Antibody Fv recognition of an acyl carrier protein

The target was an acyl carrier protein from Oscillospiraceae.

Target sequence: MSVEEIFQTMSELVAEQFAMEPAEVTMDTSFEEDLGADSVDLVDLVMAMEEEFEVGEIQEEDLKTLKTVGDAVNYIASKVKS

Starting Fv, each chain numbered sequentially: VH: EVQLVQSGAEVKKPGASVKVSCKASGYRSRPYIMYWVRQAPGQGLEWIGEIISLNGETNFNEKFKSRATLTVDTSTSTAYLELSSLRSEDTAVYYCARGSGLAYWGQGTLVTVSS VL: DIQMTQSPSSLSASVGDRVTITCKASQNISYELAWFQQKPGKAPKGLIRSASILLSGVPSRFSGSGSGTDFTLTISSLQPEDFATYYCQQSYSDSLTFGQGTKVEIK

A model of the two together, with the target as the first chain:
């Protein structure tokens, strides 16, 4: 999958979870600052990411580095292409 | 948009069990957390518990923990609440909800418990 | 359990009025608070999550503010369709709790 395809799917996941429109999501969208995500929201989103992209369990140390939608997209891109 | 469709109204006797279904209709089957909330007639909202669809892990309001069972069938995108040993005080509308901040709600299922 | 206390329990207002409903938590819940609208005979409808974030499709006359223990729902110009009961709810603890509700009646 291209980065563009990953971003489109990621935007749909985020929009569904947070009750917003996919078009409101950008690579710079911050989970905490823009979406008000708490730890439960992030667990919920991560489960959706793991299932949708088939990347296996995302380790806690990697999860801590994912602050924006772009971080998540780039993380998935690194796992899918490798 | 996410739409949650619940099973129809039920009338039960004290001591019986009831099983309420909640089907997510939409285009994608994705992991989610499903919340269950009830509302007795003329009363406020009371959280029952939640279930993680992916692994079946649950968290319950202690009030219901001994009598409530939450399950999911991921193949049909359907979550279930079963409440056993029913009492008249369990008469309520039962709701499923999901999403951040419980953004999405089912239409509700009236359960009436009467002798 | 974290108690959520709403004020007032009920109010009457005219179309066009600014309406303010408060919700107080018995302990610090950061910003983990949601607001719901419920009309008679209907399911609750989400309005605001994370104290201040308006959900998709909710009119912009609704807004939320606050953090910690004191939270406010504001309707800037009350409309006839806003007759309903409003609930706050915290998700900070493992045991979710709701406020007792505020009934808004149109004069």
């Amino acid at each position: 999958m291209s980065v563009e395809e990953i971003f489109q799917t990621m935007s749909e996941l985020v929009a569904e979870q947070f009750a917003m429109e996919p078009a409101e999501v950008t690579m710079d969208t911050s989970f905490e600052e823009d979406l008000g995500a708490d730890s439960v929201d992030l667990v919920d989103l991560v489960m959706a990411m793991e299932e949708e992209f088939e990347v296996g369990e995302i380790q806690e140390e990697d999860l801590k580095t994912l602050k924006t939608v772009g971080d998540a997209v780039n993380y998935i891109a690194s796992k899918v292409k490798s | 948009e996410v739409q949650l469709v619940q099973s129809g109204a039920e009338v039960k006797k004290p001591g019986a069990s009831v099983k309420v279904s909640c089907k997510a209709s939409g285009y994608r089957s994705r992991p989610y957390i499903m919340y269950w909330v009830r509302q007795a007639p003329g009363q406020g909202l009371e959280w029952i518990g939640e279930i993680i669809s992916l692994n079946g892990e649950t968290n319950f309001n202690e009030k219901f923990k001994s009598r409530a069972t939450l399950t999911v069938d991921t193949s049909t995108s359907t979550a279930y609440l079963e409440l056993s040993s029913l009492r008249s005080e369990d008469t309520a509308v039962y709701y499923c909800a999901r999403g951040s901040g419980l953004a999405y709600w089912g239409q509700g299922t009236l359960v009436t418990v009467s002798s | 359990d974290i108690q959520m206390t709403q004020s007032p329990s009920s109010l009457s207002a005219s179309v066009g009025d600014r309406v303010t409903i408060t919700c107080k938590a018995s302990q610090n819940i950061s910003y983990e608070l949601a607001w719901f609208q419920q009309k008679p005979g209907k399911a609750p409808k989400g309005l605001i999550r994370s104290a201040s974030i308006l959900l998709s499709g909710v009119p912009s006359r609704f807004s939320g503010s606050g953090s910690g223990t004191d939270f406010t729902l504001t309707i800037s110009s009350l409309q006839p369709e806003d007759f309903a009961t409003y609930y706050c709810q915290q998700s900070y603890s493992d045991s979710l709790t709701f406020g007792q509700g505020t009934k808004v009646e149109i004069k």

The structures and binding outcomes described here were all computed, and none was measured.

The starting design was the first reference. One mutant combined heavy-chain R28N and A103L. Arg28 had formed salt bridges with target Glu12 and Glu52, while Ala103 had grazed target Ala19. Predicted affinity fell sharply, and no reliable binding pose emerged. Lost charge pairing or crowding by leucine could have been responsible.

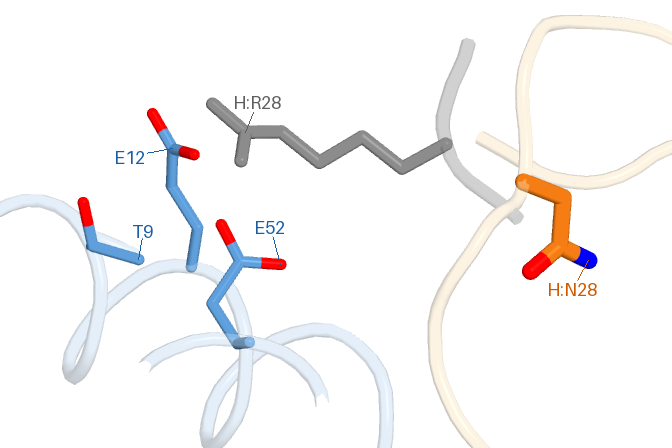
Heavy-chain R28N overlaid on the reference pose near target Glu12 and Glu52, with the old side chain gray, the new one orange and target residues blue. Each close-up shows one of several predicted models, with close polar atoms joined by dashes; the text follows the consensus of the predictions, so the two can differ.

Heavy-chain Y32N replaced a tyrosine that only brushed target Asp44. Predicted binding was essentially unchanged, and the substitution was not kept. Asparagine hydrogen-bonded to Asp44 and met target Met47, but heavy-chain Arg30 traded its salt bridge with target Glu16 for one with Glu51. Gains and losses may have cancelled.

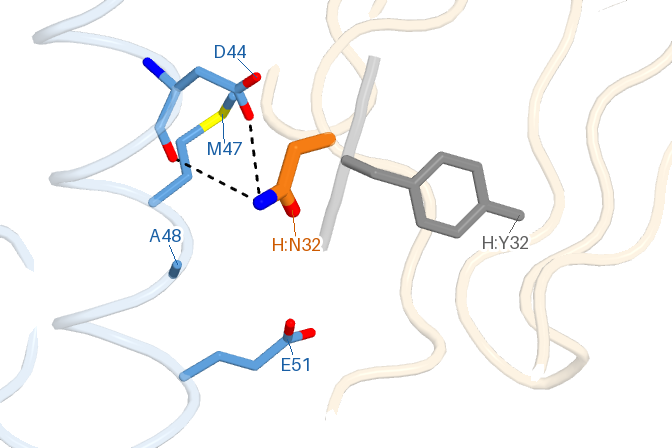
Heavy-chain Y32N with target Asp44 and Met47.

Heavy-chain I52K was paired with light-chain R49E. Ile52 had rested on target Met47, and the framework residue Arg49 had hydrogen-bonded to the backbone of target Phe18 and Leu35 while lying against Phe18. The mutant was a far poorer predicted binder, without a dependable pose. Glutamate cannot donate those hydrogen bonds, though placing lysine at a nonpolar contact may also have hurt.

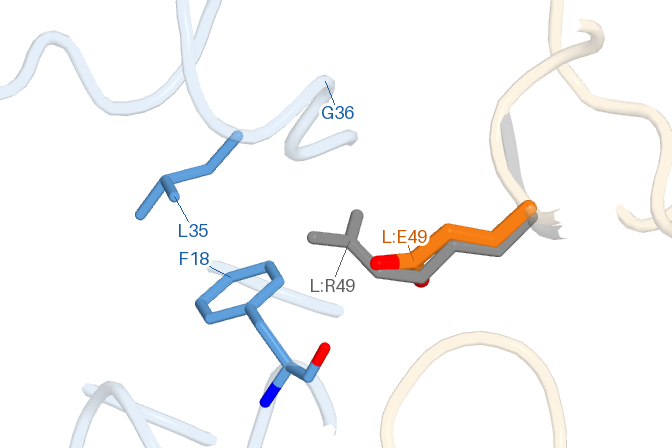
Light-chain R49E overlaid on the reference pose near target Phe18 and Leu35.

Heavy-chain R28M and light-chain R49L exchanged both arginines, one paired with target glutamates and one bonded to target backbone, for nonpolar residues. The mutant ranked far worse and could not be placed with confidence. Hydrophobic bulk apparently could not replace the polar interactions at one or both sites.

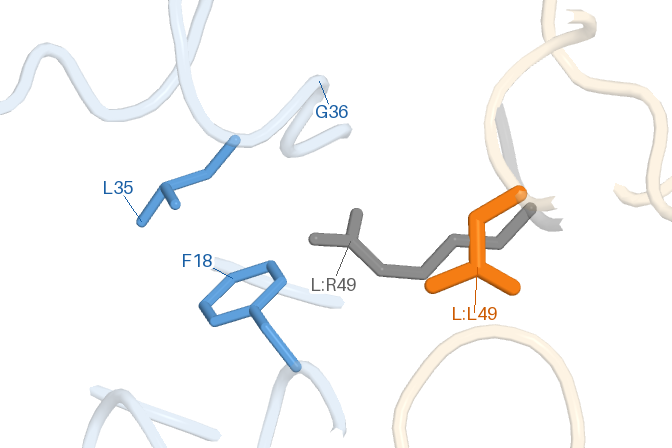
Light-chain R49L overlaid on the reference pose near target Phe18 and Leu35.

Heavy-chain S100G came with light-chain S56R. Ser100 had engaged target Gln17, Phe18 and Asp41, and Ser56 had lain along target Ala19, Met20 and Glu21. The pair was predicted to impair binding. Arg56 gained a salt bridge with Glu21, but Gly100 kept only the backbone hydrogen bond to Gln17. Losing the Ser100 side chain may have outweighed the new charge pair.

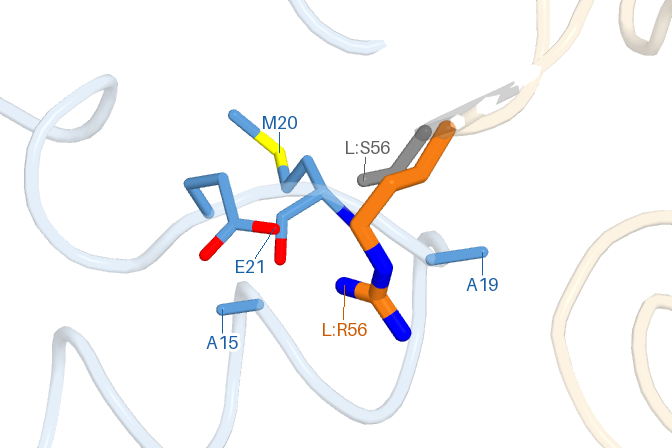
Light-chain S56R with target Ala19, Met20 and Glu21.

Light-chain Y31R removed a ring that touched target Gly36 and hydrogen-bonded to the backbone of Ala37. The mutant ranked level with the reference and was set aside. Arginine merely skimmed target Glu33, suggesting that the tyrosine's contacts had contributed little.

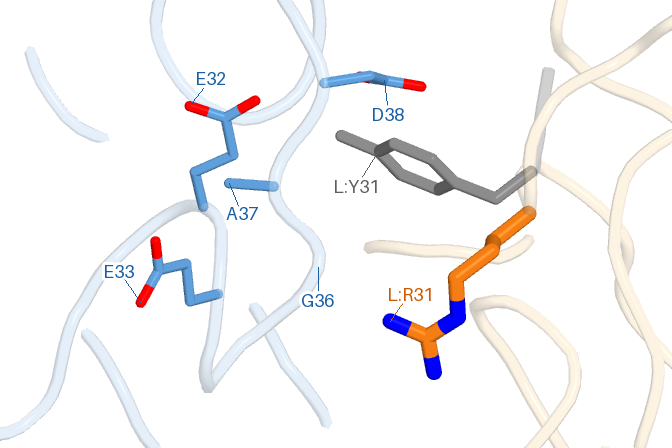
Light-chain Y31R with target Glu33, Gly36 and Ala37.

Light-chain R49V and S56T altered the arginine bonded to target Phe18 and Leu35 and the serine bonded to target Ala19 and Glu21. Predicted affinity dropped steeply, leaving no trustworthy pose. Every mutant lacking Arg49 had now fared this way, which pointed to its importance, although each carried a second substitution.

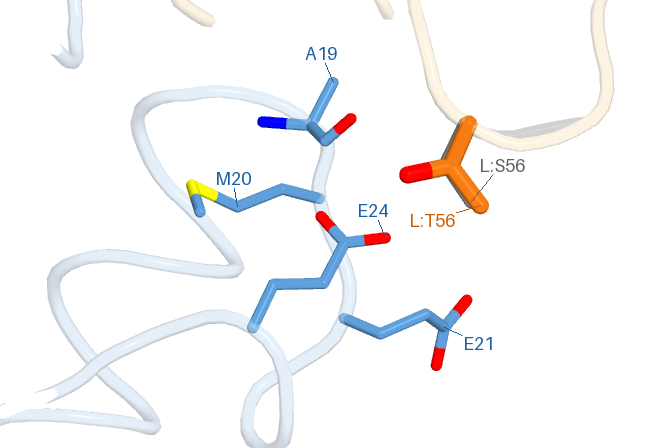
Light-chain S56T overlaid on the reference pose near target Ala19, Met20 and Glu21.

Heavy-chain L54R changed a CDR-H2 leucine that leaned on target Met47. Predicted affinity rose, and this mutant became the reference. Arginine kept that contact, hydrogen-bonded to the Met47 backbone and formed a salt bridge with target Glu50. Its long stem and charged tip probably suited a methionine bordered by acidic residues. Heavy-chain Ser100 also bonded more extensively to target Gln17.

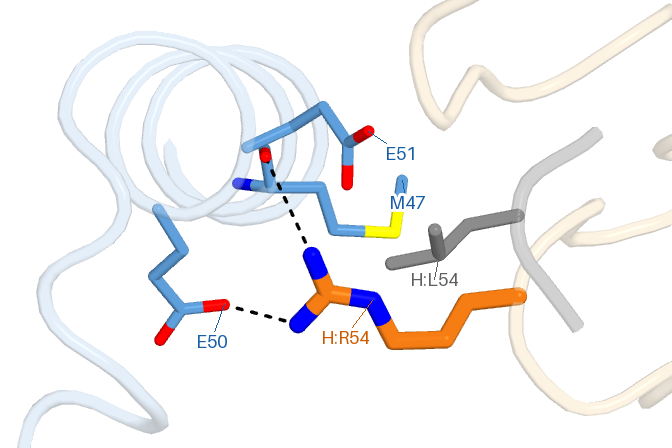
Heavy-chain L54R with target Met47, Glu50 and Glu51.

Heavy-chain Y104Q was combined with light-chain S50N. Tyr104 had covered target Glu16 and Ala19 and hydrogen-bonded to the Glu16 backbone, while Ser50 had bonded to the backbone of target Gly36. The mutant was a poorer predicted binder. Gln104 kept the hydrogen bond without the packing, Asn50 touched Gly36 without bonding, and light-chain Arg49 lost its bond to the target Phe18 backbone. These losses plausibly added up.

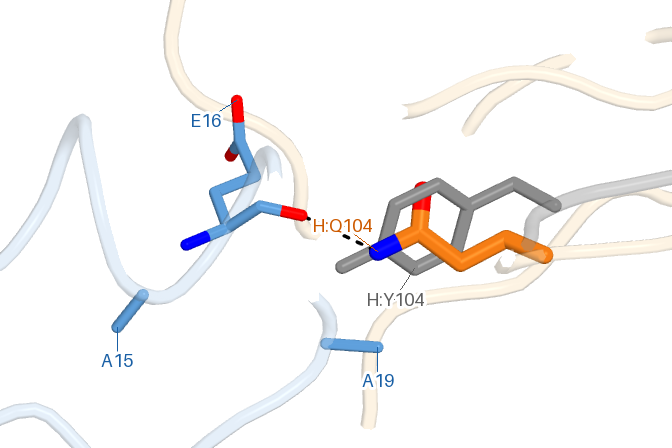
Heavy-chain Y104Q with target Glu16 and Ala19.

Heavy-chain P31G and Y104R replaced the proline lying against target Met47 and Glu51 and the tyrosine over target Glu16 and Ala19. Predicted affinity held steady, and the reference stayed. Both new residues made only glancing contact, and heavy-chain Arg30 and Arg98 lost their salt bridges to Glu16, while heavy-chain Tyr27 and Arg28 gained packing. The contacts did not readily explain this tolerance.

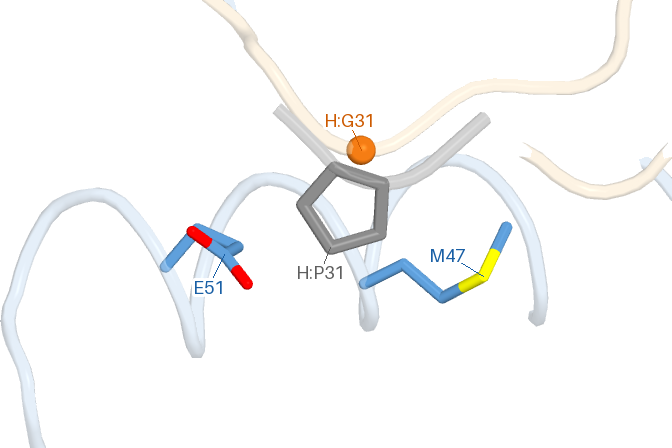
Heavy-chain P31G with target Met47 and Glu51.

Heavy-chain S100I and light-chain L55F enlarged the serine bonded to target Gln17 and Asp41 and the leucine resting on target Ala19. The pair was predicted to impair binding severely, and no convincing pose was found. Isoleucine lacks serine's hydroxyl, and either larger side chain might have crowded the interface.

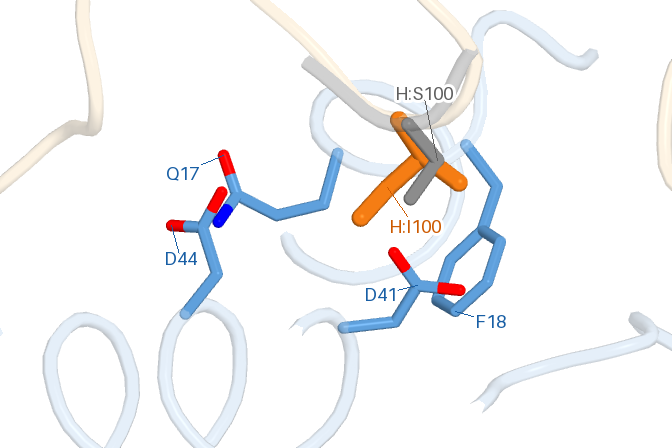
Heavy-chain S100I with target Gln17, Phe18 and Asp41.

Heavy-chain Y104T and light-chain S50P revisited the residues bonded to the backbone of target Glu16 and Gly36. This mutant ranked far worse. Thr104 scarcely reached target Ala19, and Pro50 touched Gly36 without a hydrogen bond. The bond from light-chain Arg49 to target Phe18 disappeared again, as did the salt bridge from heavy-chain Arg98 to Glu16. Since Tyr104 had been replaced once without penalty, suspicion fell more on the loss of Ser50.

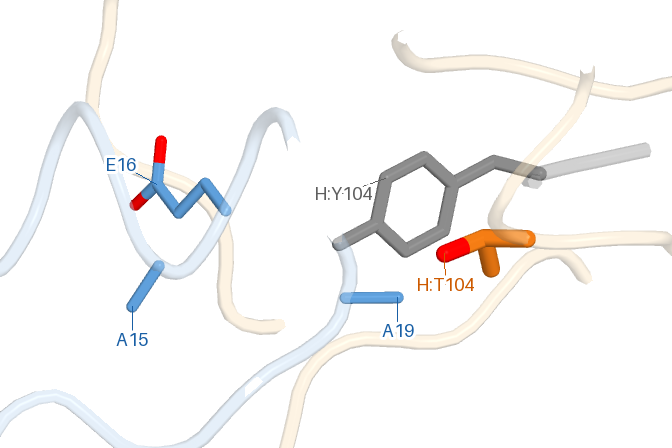
Heavy-chain Y104T with target Glu16 and Ala19.

Heavy-chain A103S was joined by light-chain Y31R. Ala103 had grazed target Ala19, and Tyr31 had no stable contact in this reference. Predicted affinity fell. Arg31 stayed clear of the target and Ser103 hardly touched it, but heavy-chain Ser100 lost hydrogen bonds to target Gln17 and light-chain Leu55 left Ala19. Y31R alone had been neutral in the earlier reference, making A103S the likelier cause.

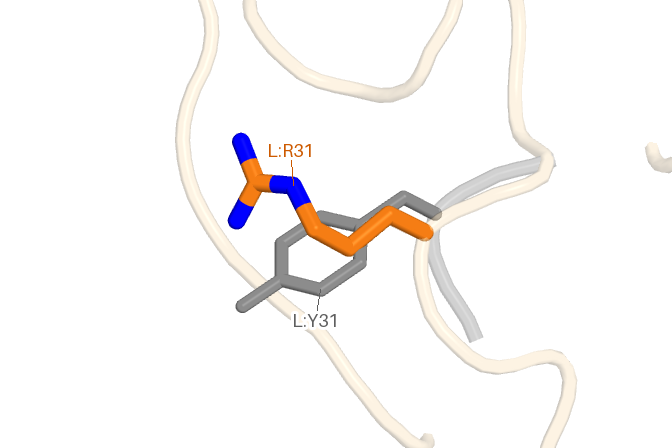
Light-chain Y31R, with no target residue near enough to be drawn.

Heavy-chain S100T added a methyl group to the serine nestled among target Gln17, Phe18 and Asp41. The result was a poorer predicted binder. Threonine preserved the hydrogen bonds and added packing against Asp41, so lost contacts were not the explanation. A branched side chain may have fitted less comfortably.

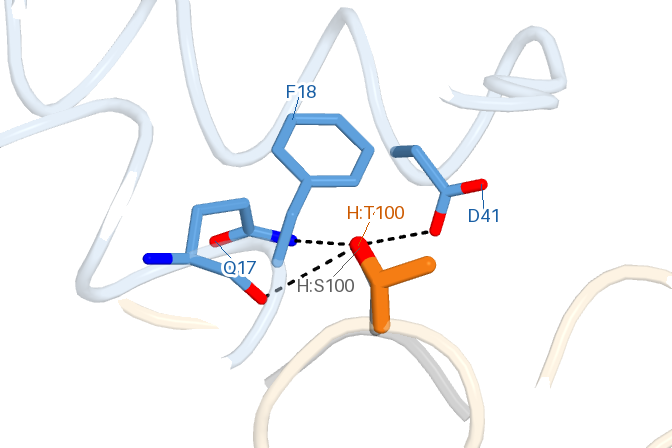
Heavy-chain S100T with target Gln17, Phe18 and Asp41.

Heavy-chain Y27F and N55Y changed two residues that had no lasting contact with the target. Predicted affinity rose markedly, and the mutant became the reference. Phe27 lay against target Glu16, heavy-chain Arg28 gained a backbone hydrogen bond to it, and Tyr55 lightly touched target Met47. The loops may have settled more favorably, but similar Glu16 contacts had appeared in poorer predicted binders, and neither substitution could be credited alone.

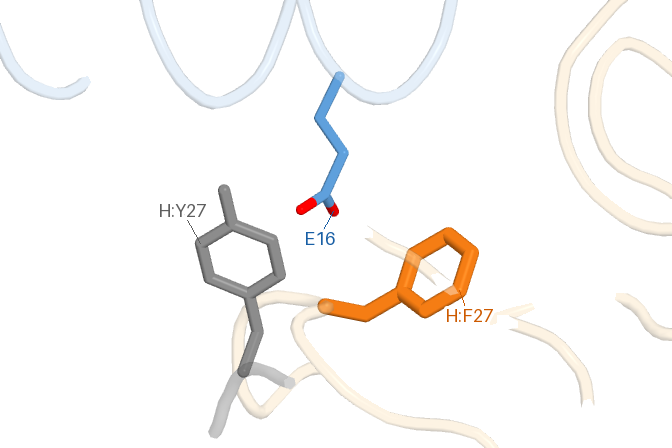
Heavy-chain Y27F with target Glu16, the earlier binder overlaid on the mutant's pose.

Heavy-chain P31S and I52L altered residues that both touched target Met47, with Pro31 also reaching target Glu51. The pair was predicted to improve binding and was carried forward. The new residues kept the same partners, while heavy-chain Ser29 gained a backbone hydrogen bond to target Glu16 and heavy-chain Arg30 shifted from target Asp44 toward Glu51. Removing proline may have freed CDR-H1 to adjust, or leucine may have fitted Met47 better.

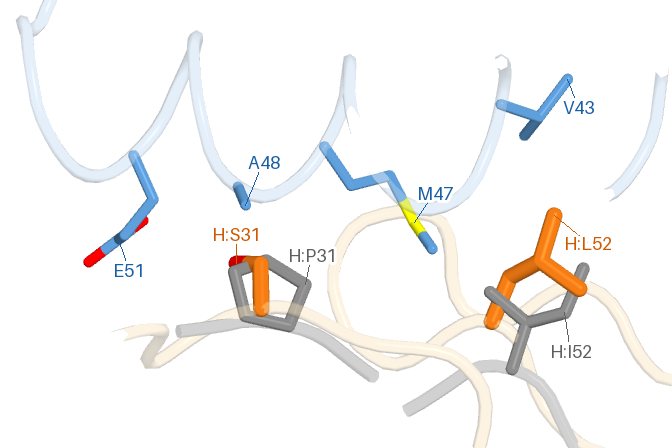
Heavy-chain P31S and I52L with target Met47 and Glu51.

Heavy-chain S31Y and Y35H replaced the serine against target Met47 and Glu51 and a tyrosine that brushed target Val40. Predicted affinity fell sharply, so the reference stood. Tyr31 kept the serine's partners and added a backbone hydrogen bond to Glu51, but heavy-chain Arg54 lost its salt bridge to Glu51, and His35 made no stable contact. The large ring may have disturbed its neighbors, or Tyr35 may have supported the loops.

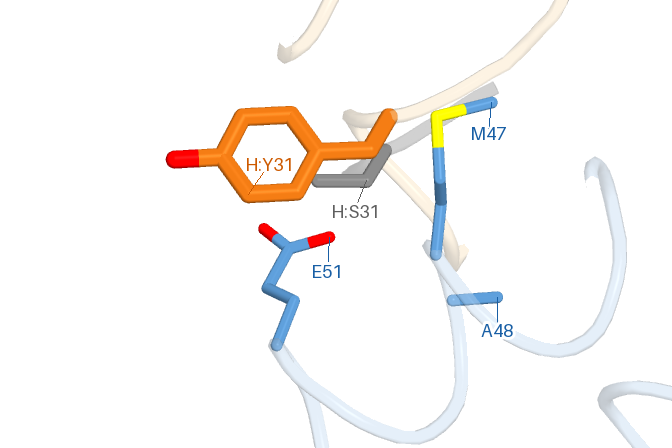
Heavy-chain S31Y with target Met47, Ala48 and Glu51.

The best design carried heavy-chain Y27F, P31S, I52L, L54R and N55Y, with the light chain unchanged. It had a confidently modelled interface and was a far better predicted binder than the start.

Final Fv: VH: EVQLVQSGAEVKKPGASVKVSCKASGFRSRSYIMYWVRQAPGQGLEWIGEILSRYGETNFNEKFKSRATLTVDTSTSTAYLELSSLRSEDTAVYYCARGSGLAYWGQGTLVTVSS VL: DIQMTQSPSSLSASVGDRVTITCKASQNISYELAWFQQKPGKAPKGLIRSASILLSGVPSRFSGSGSGTDFTLTISSLQPEDFATYYCQQSYSDSLTFGQGTKVEIK

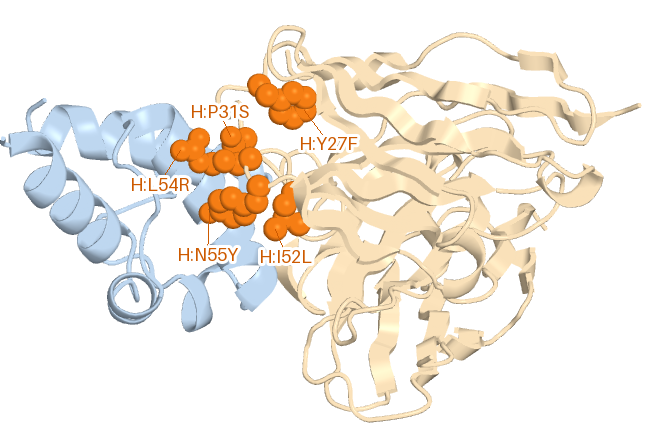
The final complex, with the target pale blue, the binder pale orange and side chains differing from the start as orange spheres.

The predictions favored meeting this acidic target with well-placed arginines: heavy-chain Arg28 for target Glu12 and Glu52, Arg98 for Glu16, and Arg30 and Arg54 around Glu50 and Glu51. Only the benefit of Arg54 was shown in isolation. Target Met47 was best accompanied by heavy-chain Leu52, Tyr55, the stem of Arg54 and a small residue at position 31, while heavy-chain Phe27 lay against target Glu16.

Elsewhere the predictions favored precise hydrogen bonding, with a small, unbranched serine at heavy-chain position 100 for target Gln17 and Asp41, and light-chain Arg49 and Ser50 for the target backbone at Phe18, Leu35 and Gly36. They argued against replacing these residues or heavy-chain Arg28 and Ala103, though most of that evidence came from paired substitutions. Added positive charge or extra contacts did not by themselves ensure higher predicted affinity.